Design review of a minibinder against ubiquitin-conjugating enzyme E2 W-B

The target was the probable ubiquitin-conjugating enzyme E2 W-B from Euteleostomi, possibly as a single domain. Its site combined hydrophobic strand residues with one face of a helix and the surrounding loops. All structures and outcomes here are computed predictions, and none was measured.

Target sequence: MASMQKRLQKELLALQNDPPPGMTLNEKSVQNTITQWIVDMEGASGTLYEGEKFQLLFKFSSRYPFDSPQVSQNIKY

Starting binder, 89 residues: MFEGYSEEMQKEAAERMKKALKRYLKENGLTLEEVKKSPKLMVKVFVPVAIKVVDEMEGQLPDGPSVMSILRFMLALGLIFDELLKEMQ

Predicted starting complex, target first:
């Protein structure tokens, strides 16, 4: 539990400081819990999906990073 | 691009992503054209593929797989998907 939370805090900081292109952490999503993240995505320029927007919901178990996160689309578009 | 990845590891990750994407489509009865038409389906396909390859590349590392790698692999899958579409034509 404590080590998983420390790992997520480290990764959250990394995502905030150097997000991949077109991907942005939804800061409000982590205010209540660090174990569920919403990441906003936009399709990369030059791809077939340019300009398309998605939201991913990450859910982390206490075994993270040894268990992969559960990832689903959070919002229909 | 990927933190800690050598040029050889980046090439291996790309090869694994291409192979895993093709396998996922075949196992699920999906075509490149079907996925091309639906951004929602694309994300549904890319997520499990990205997770699988990150586990293969990083599962043995002391720190284990990371969310950052999953997200970066999803970006790479967009480029790989476009490459596969061109090969089809």

The binder met the target mainly through its third and fourth helices and the loop between them. Each new design was made from the best so far, called the working design, and compared with it.

The first design, with lysine in place of Ser66 and isoleucine in place of Leu71, was predicted to bind about as well as the start. In the loop, Lys66 gained hydrogen bonds to target Glu11, Pro65 and Ser68. In the fourth helix, Ile71 traded target Val39 for Pro20 and Met41, staying in hydrophobic surroundings. Backbone hydrogen bonds were lost elsewhere, perhaps offsetting the gains, and neither edit was kept.

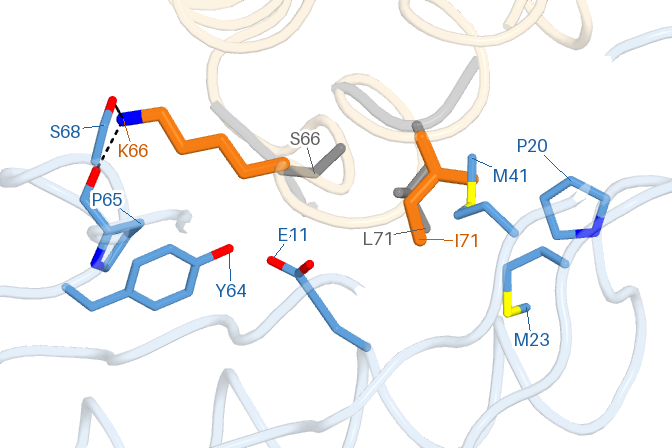
Isoleucine in place of Leu71 and lysine in place of Ser66, with old side chains gray, new ones orange and target residues, including Glu11, Met23 and Tyr64, blue. These views use one predicted model apiece and draw its polar contacts as dashes; the text follows the consensus of the predictions, so the two can differ.

Leucine in place of Lys40, with methionine in place of Gly64, left the prediction level. Leu40, in the third helix, exchanged a backbone hydrogen bond to target Gln73 for nonpolar contact with target Phe54 and Ile75. Met64 took over a backbone bond to target Arg7 from binder Asp63. These apparently even trades were not adopted.

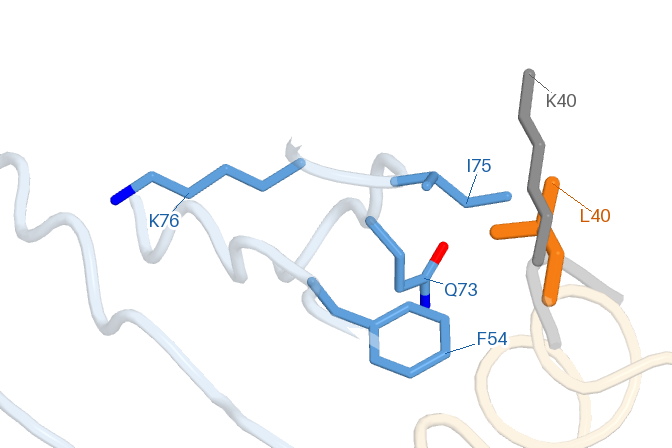
Leucine in place of Lys40, near target Phe54, Gln73 and Ile75.

Lysine in place of Arg72 brought no predicted gain or loss. This fourth-helix position still touched target Pro20 but lost its salt bridge and hydrogen bond to target Asp18, suggesting that those links added little. Arginine stayed.

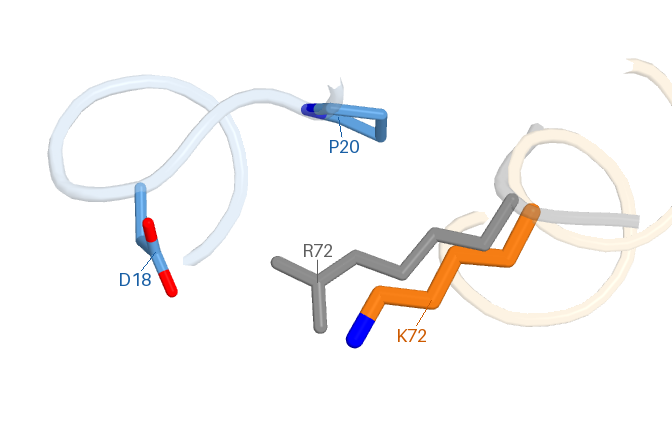
Lysine in place of Arg72, beside target Asp18 and Pro20.

Threonine in place of Val47 was equivalent by the score. The two side chains have similar branched shapes, and both reached from the third helix to target Val71. The hydroxyl seemed tolerable in this pose, but valine was retained.

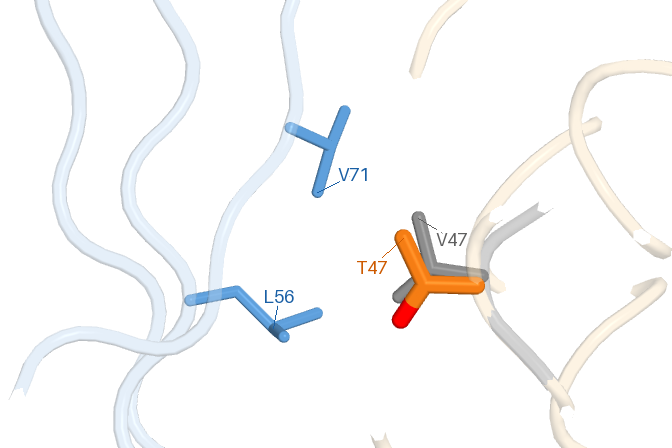
Threonine in place of Val47, with target Leu56 and Val71.

Arginine in place of Lys44 and valine in place of Met68 together left predicted binding about the same. Either basic residue only grazed target Gln73. The shorter Val68 held on to target Leu15 but no longer reached Ala14 or Pro20, at no evident net cost. Both edits were set aside.

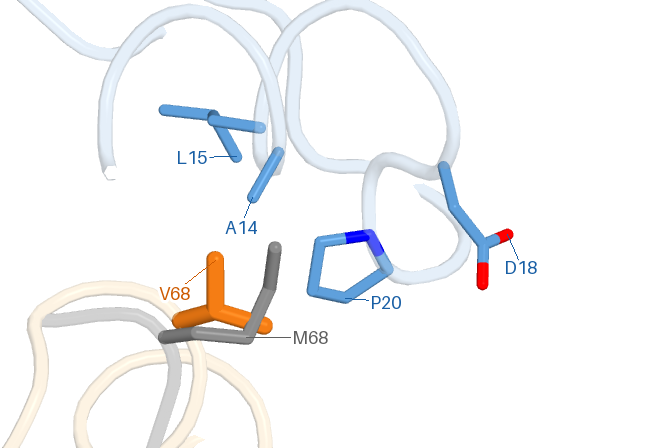
Valine in place of Met68, facing target Ala14, Leu15 and Pro20.

Histidine in place of Met42 was predicted neither to stabilize nor to destabilize the complex. Its ring added target Leu48 to the existing contact with Tyr49, while nearby third-helix residues lost their hold on target Gln73. The start remained the working design.

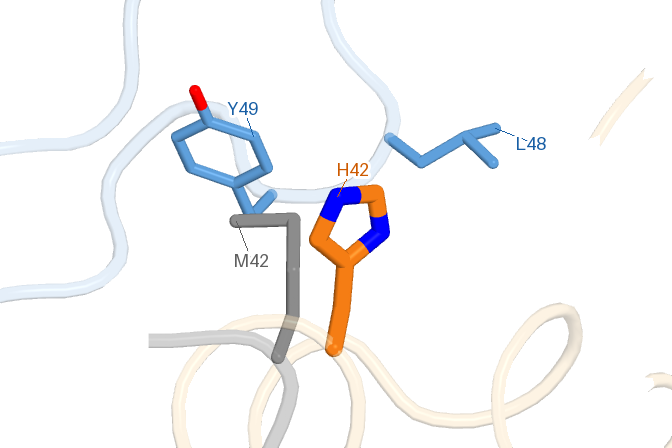
Histidine in place of Met42 by target Leu48 and Tyr49, with the old binder laid onto the new pose.

Glycine in place of Pro65 was predicted to stabilize the complex. The binder's proline had made a backbone hydrogen bond to target Arg7, whereas glycine only brushed target Tyr64 and Pro69. The pose shifted, however: binder Lys40 formed a salt bridge with target Glu52, binder Val43 also met that glutamate, and binder Val47 reached target Phe54. Removing the rigid proline ring probably freed the loop and let the third helix settle differently. This became the working design.

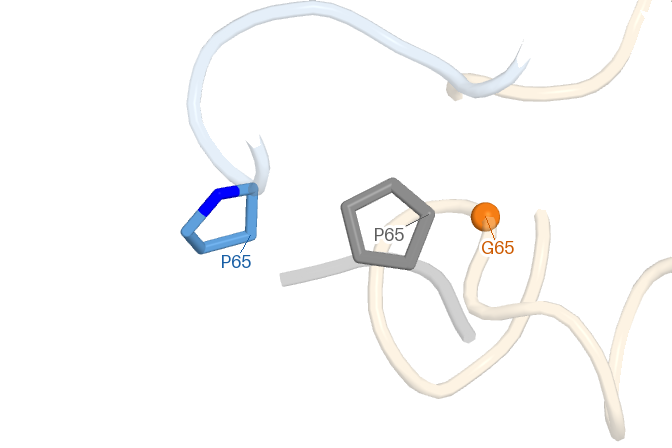
Glycine in place of binder Pro65, shown with the target's own Pro65.

Phenylalanine in place of both Met74 and Leu79 gave a further predicted gain. In the fourth helix, Met74 had rested on target Leu56 alone, while Phe74 also reached target Met41 and Phe54. Leu79 had hardly met the target, but Phe79 lay against Ala44 and Thr47 of a target loop. The broad rings plausibly covered more nonpolar surface, though neither could be credited separately. Both were carried forward.

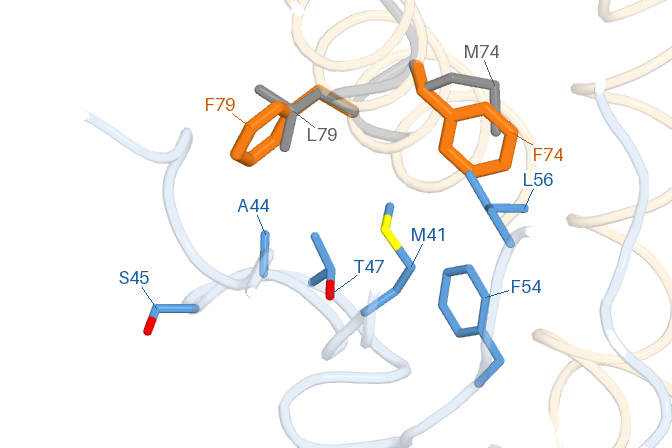
Phenylalanine in place of Met74 and Leu79, among target Met41, Ala44, Thr47, Phe54 and Leu56.

Threonine in place of Val47, made on this new working design, was predicted to bind far worse. Valine now sat against target Phe54 and Gln73, and threonine gave these up for Val71. Binder Val43 also lost target Tyr49 and Glu52. Since the same edit had been neutral earlier, the intervening changes had probably made this position less tolerant of a polar group. Valine stayed.

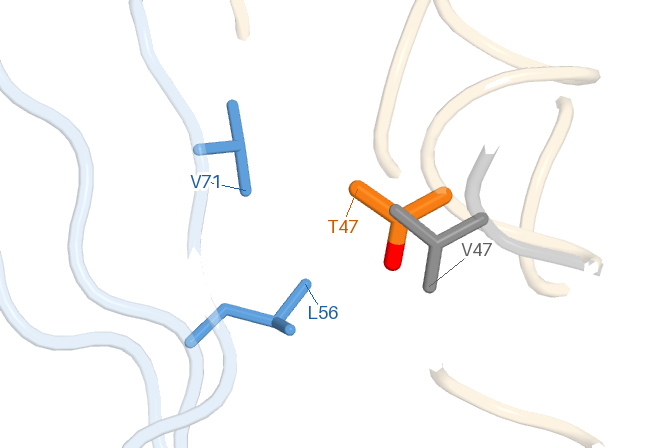
Threonine in place of Val47 near target Leu56 and Val71, with the old binder laid onto the new pose.

Phenylalanine in place of Gly78 made no appreciable difference to predicted binding. It preserved the backbone hydrogen bond from the fourth helix to target Tyr49 and added broad contact, including target Met23, Met41 and Phe54. Binder Phe74 lost target Phe54, but the contacts did not fully explain why so much added surface earned nothing. Glycine was kept.

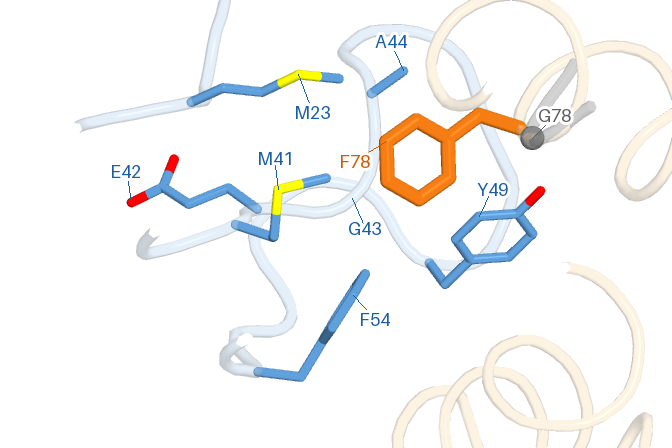
Phenylalanine in place of Gly78, among target Met23, Met41, Tyr49 and Phe54.

The design with methionine in place of Ile70 and phenylalanine in place of Leu85 was expected to be a weaker binder. Met70 kept target Phe58 and Pro69 and added Val71, but Phe85 largely lost leucine's contact with target Leu48. Between them on the fourth helix, binder Phe74 parted from target Met41 and Phe54. Either edit may have disturbed the seating of the helix, and both were dropped.

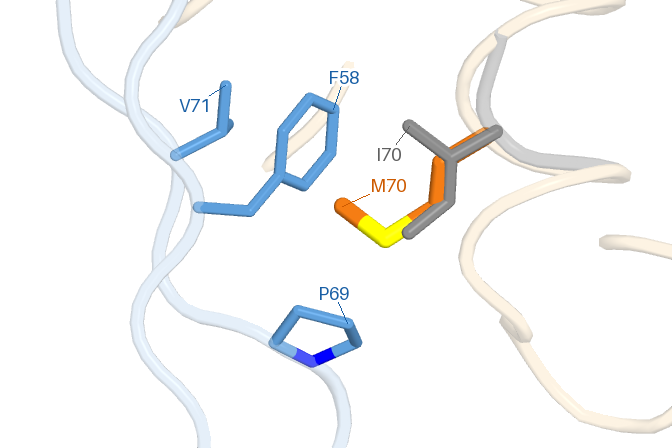
Methionine in place of Ile70, with target Phe58, Pro69 and Val71.

Glutamate in place of Asp55, with threonine in place of Ser66, roughly tied the working design by the score. Asp55 had no stable partner, and glutamate only skimmed target Val71. Thr66 leaned more fully on target Tyr64 than serine had, while binder Val67 switched its backbone hydrogen bond from target Glu11 to Tyr64. Neither edit was taken up.

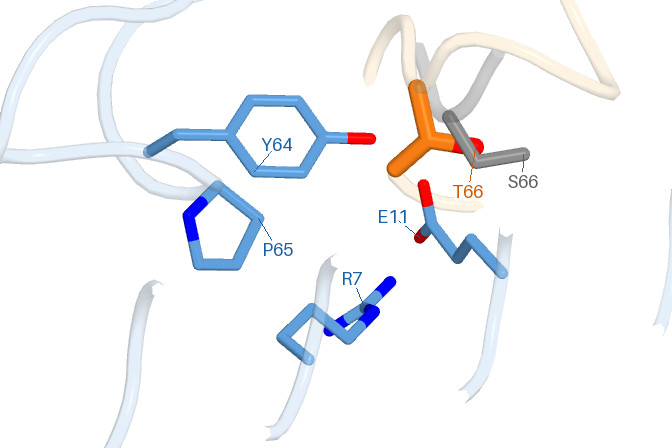
Threonine in place of Ser66, near target Arg7, Glu11 and Tyr64.

Serine in place of Lys40 was predicted to destabilize the complex. Short and uncharged, serine lost the salt bridge to target Glu52 and made only glancing contact with target Gln73. The charge pair therefore seemed useful, and lysine stayed. The earlier, neutral design with leucine here had come before this bridge existed.

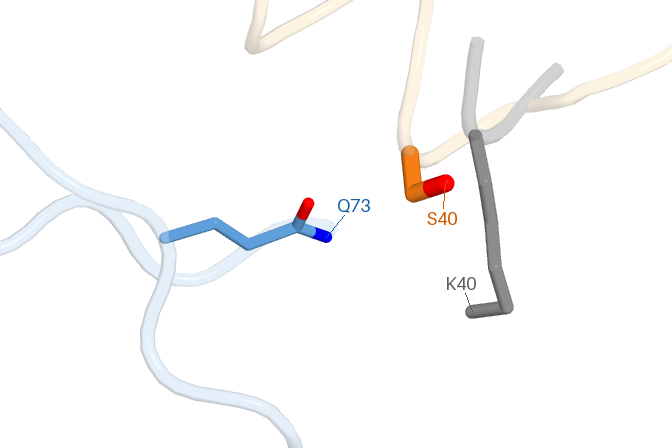
Serine in place of Lys40 near target Gln73, with the old binder laid onto the new pose.

Lysine in place of Glu58 and proline in place of Gly65 produced a predicted loss. Lys58 replaced a hydrogen bond to target Ser68 with one to the backbone of target Phe66. The restored proline lay against target Pro65 and Ser68, while binder Val43 lost target Tyr49 and Glu52 and binder Val47 lost target Phe54. This resembled a reversal of the earlier shift, although the lysine may have contributed. The pair was discarded.

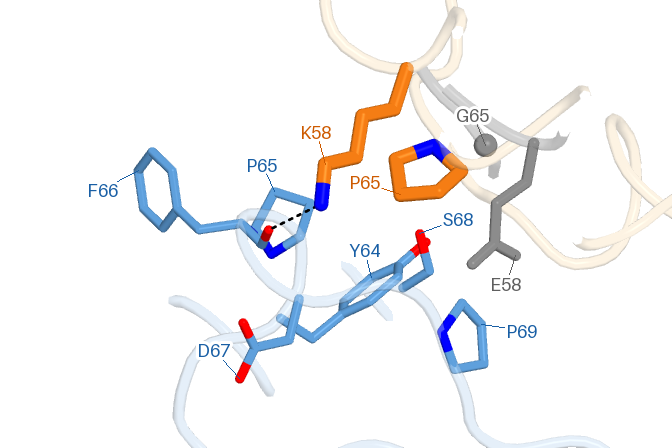
Proline in place of Gly65 and lysine in place of Glu58, along the target loop from Tyr64 to Pro69.

Serine in place of Val47 was far inferior by the score and was not kept. Like threonine, it touched target Val71 instead of Phe54 and Gln73, and binder Val43 again left target Tyr49 and Glu52. The repeated pattern suggested that a nonpolar side chain here held the third helix in its newer position.

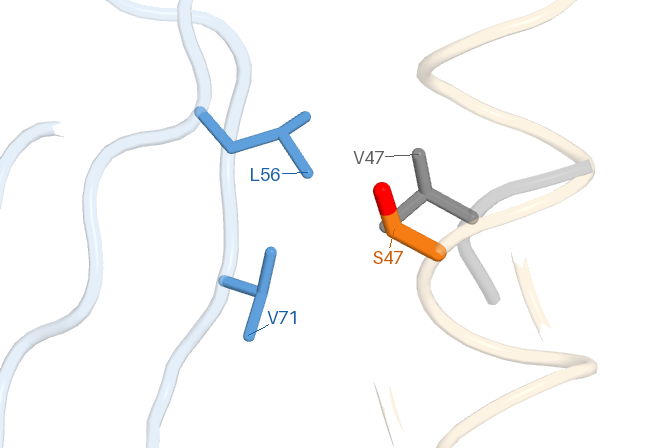
Serine in place of Val47 near target Leu56 and Val71, with the old binder laid onto the new pose.

With arginine in place of Val43 and histidine in place of Pro48, the design was predicted to bind worse. Arg43 gained a salt bridge to target Glu52 and a hydrogen bond to target Gln73, but lost valine's contact with target Tyr49. Pro48 had scarcely reached the target, and histidine found no lasting partner. The polar links may not have repaid the lost nonpolar fit, or histidine may have altered the third helix. Both edits were left out.

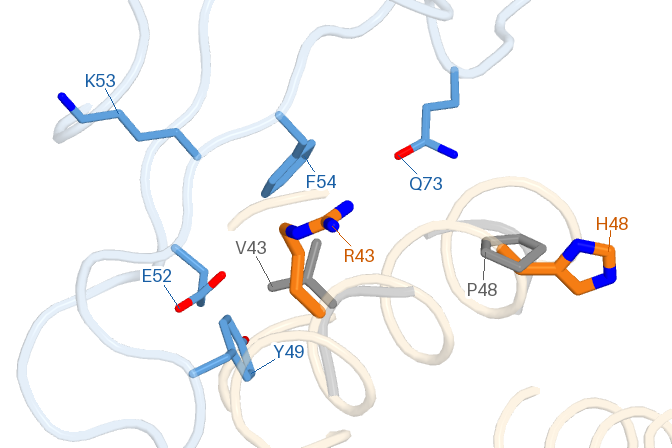
Arginine in place of Val43 and histidine in place of Pro48, with target Tyr49, Glu52, Phe54 and Gln73.

Glutamine in place of Val67, with histidine in place of Leu85, brought a large predicted loss. Val67 had nestled among target Trp37, Phe58 and Phe60, and Leu85 had covered target Leu48. The variant could not be placed reliably, so its contacts were unknown. Adding polarity at both ends of the fourth helix was a plausible cause, and the working design stood.

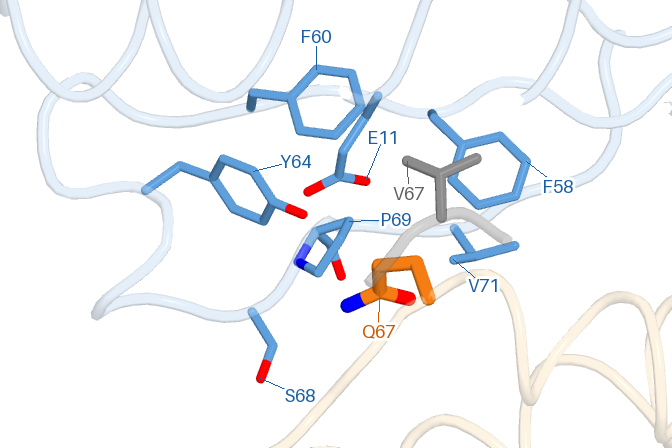
Glutamine in place of Val67 near target Glu11, Phe58 and Phe60, with the variant laid onto the earlier design's pose.

The best design overall carried glycine in place of Pro65 and phenylalanine in place of Met74 and Leu79. It was predicted to bind far better than the start, with a confidently modelled interface.

Final sequence: MFEGYSEEMQKEAAERMKKALKRYLKENGLTLEEVKKSPKLMVKVFVPVAIKVVDEMEGQLPDGGSVMSILRFFLALGFIFDELLKEMQ

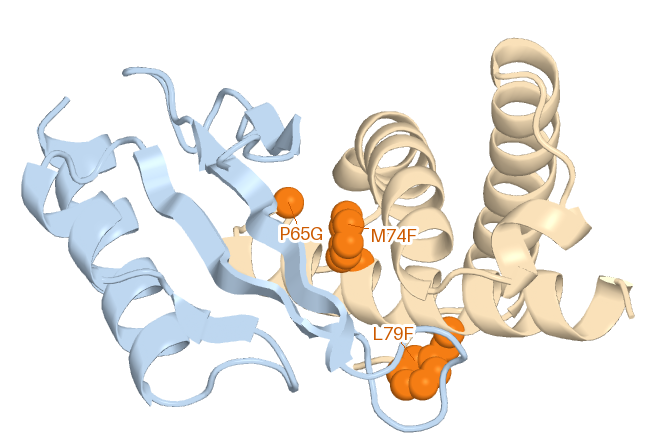
The whole final complex, with the target pale blue, the binder pale orange and side chains that differ from the start as orange spheres.

The predictions favored a binder whose fourth helix presented a long hydrophobic face. Val67 met the target's aromatic cluster, Ile70, Leu71 and Leu75 continued the nonpolar surface, and Leu85 covered target Leu48. Aromatic rings at binder positions 74 and 79 were favored as a pair, as was a flexible glycine at loop position 65. With these in place, the third helix did best with valine at 43 and 47 against target Phe54, and lysine at 40 opposite target Glu52.

In that pose, the predictions argued most clearly against small polar residues at binder position 47, and also against removing the charge at 40. Paired edits gave less direct warnings against proline at 65, polar residues at 43 or 67, and replacing Leu85. Extra contacts alone did not ensure a predicted gain, and an edit tolerated in one pose could be costly in another.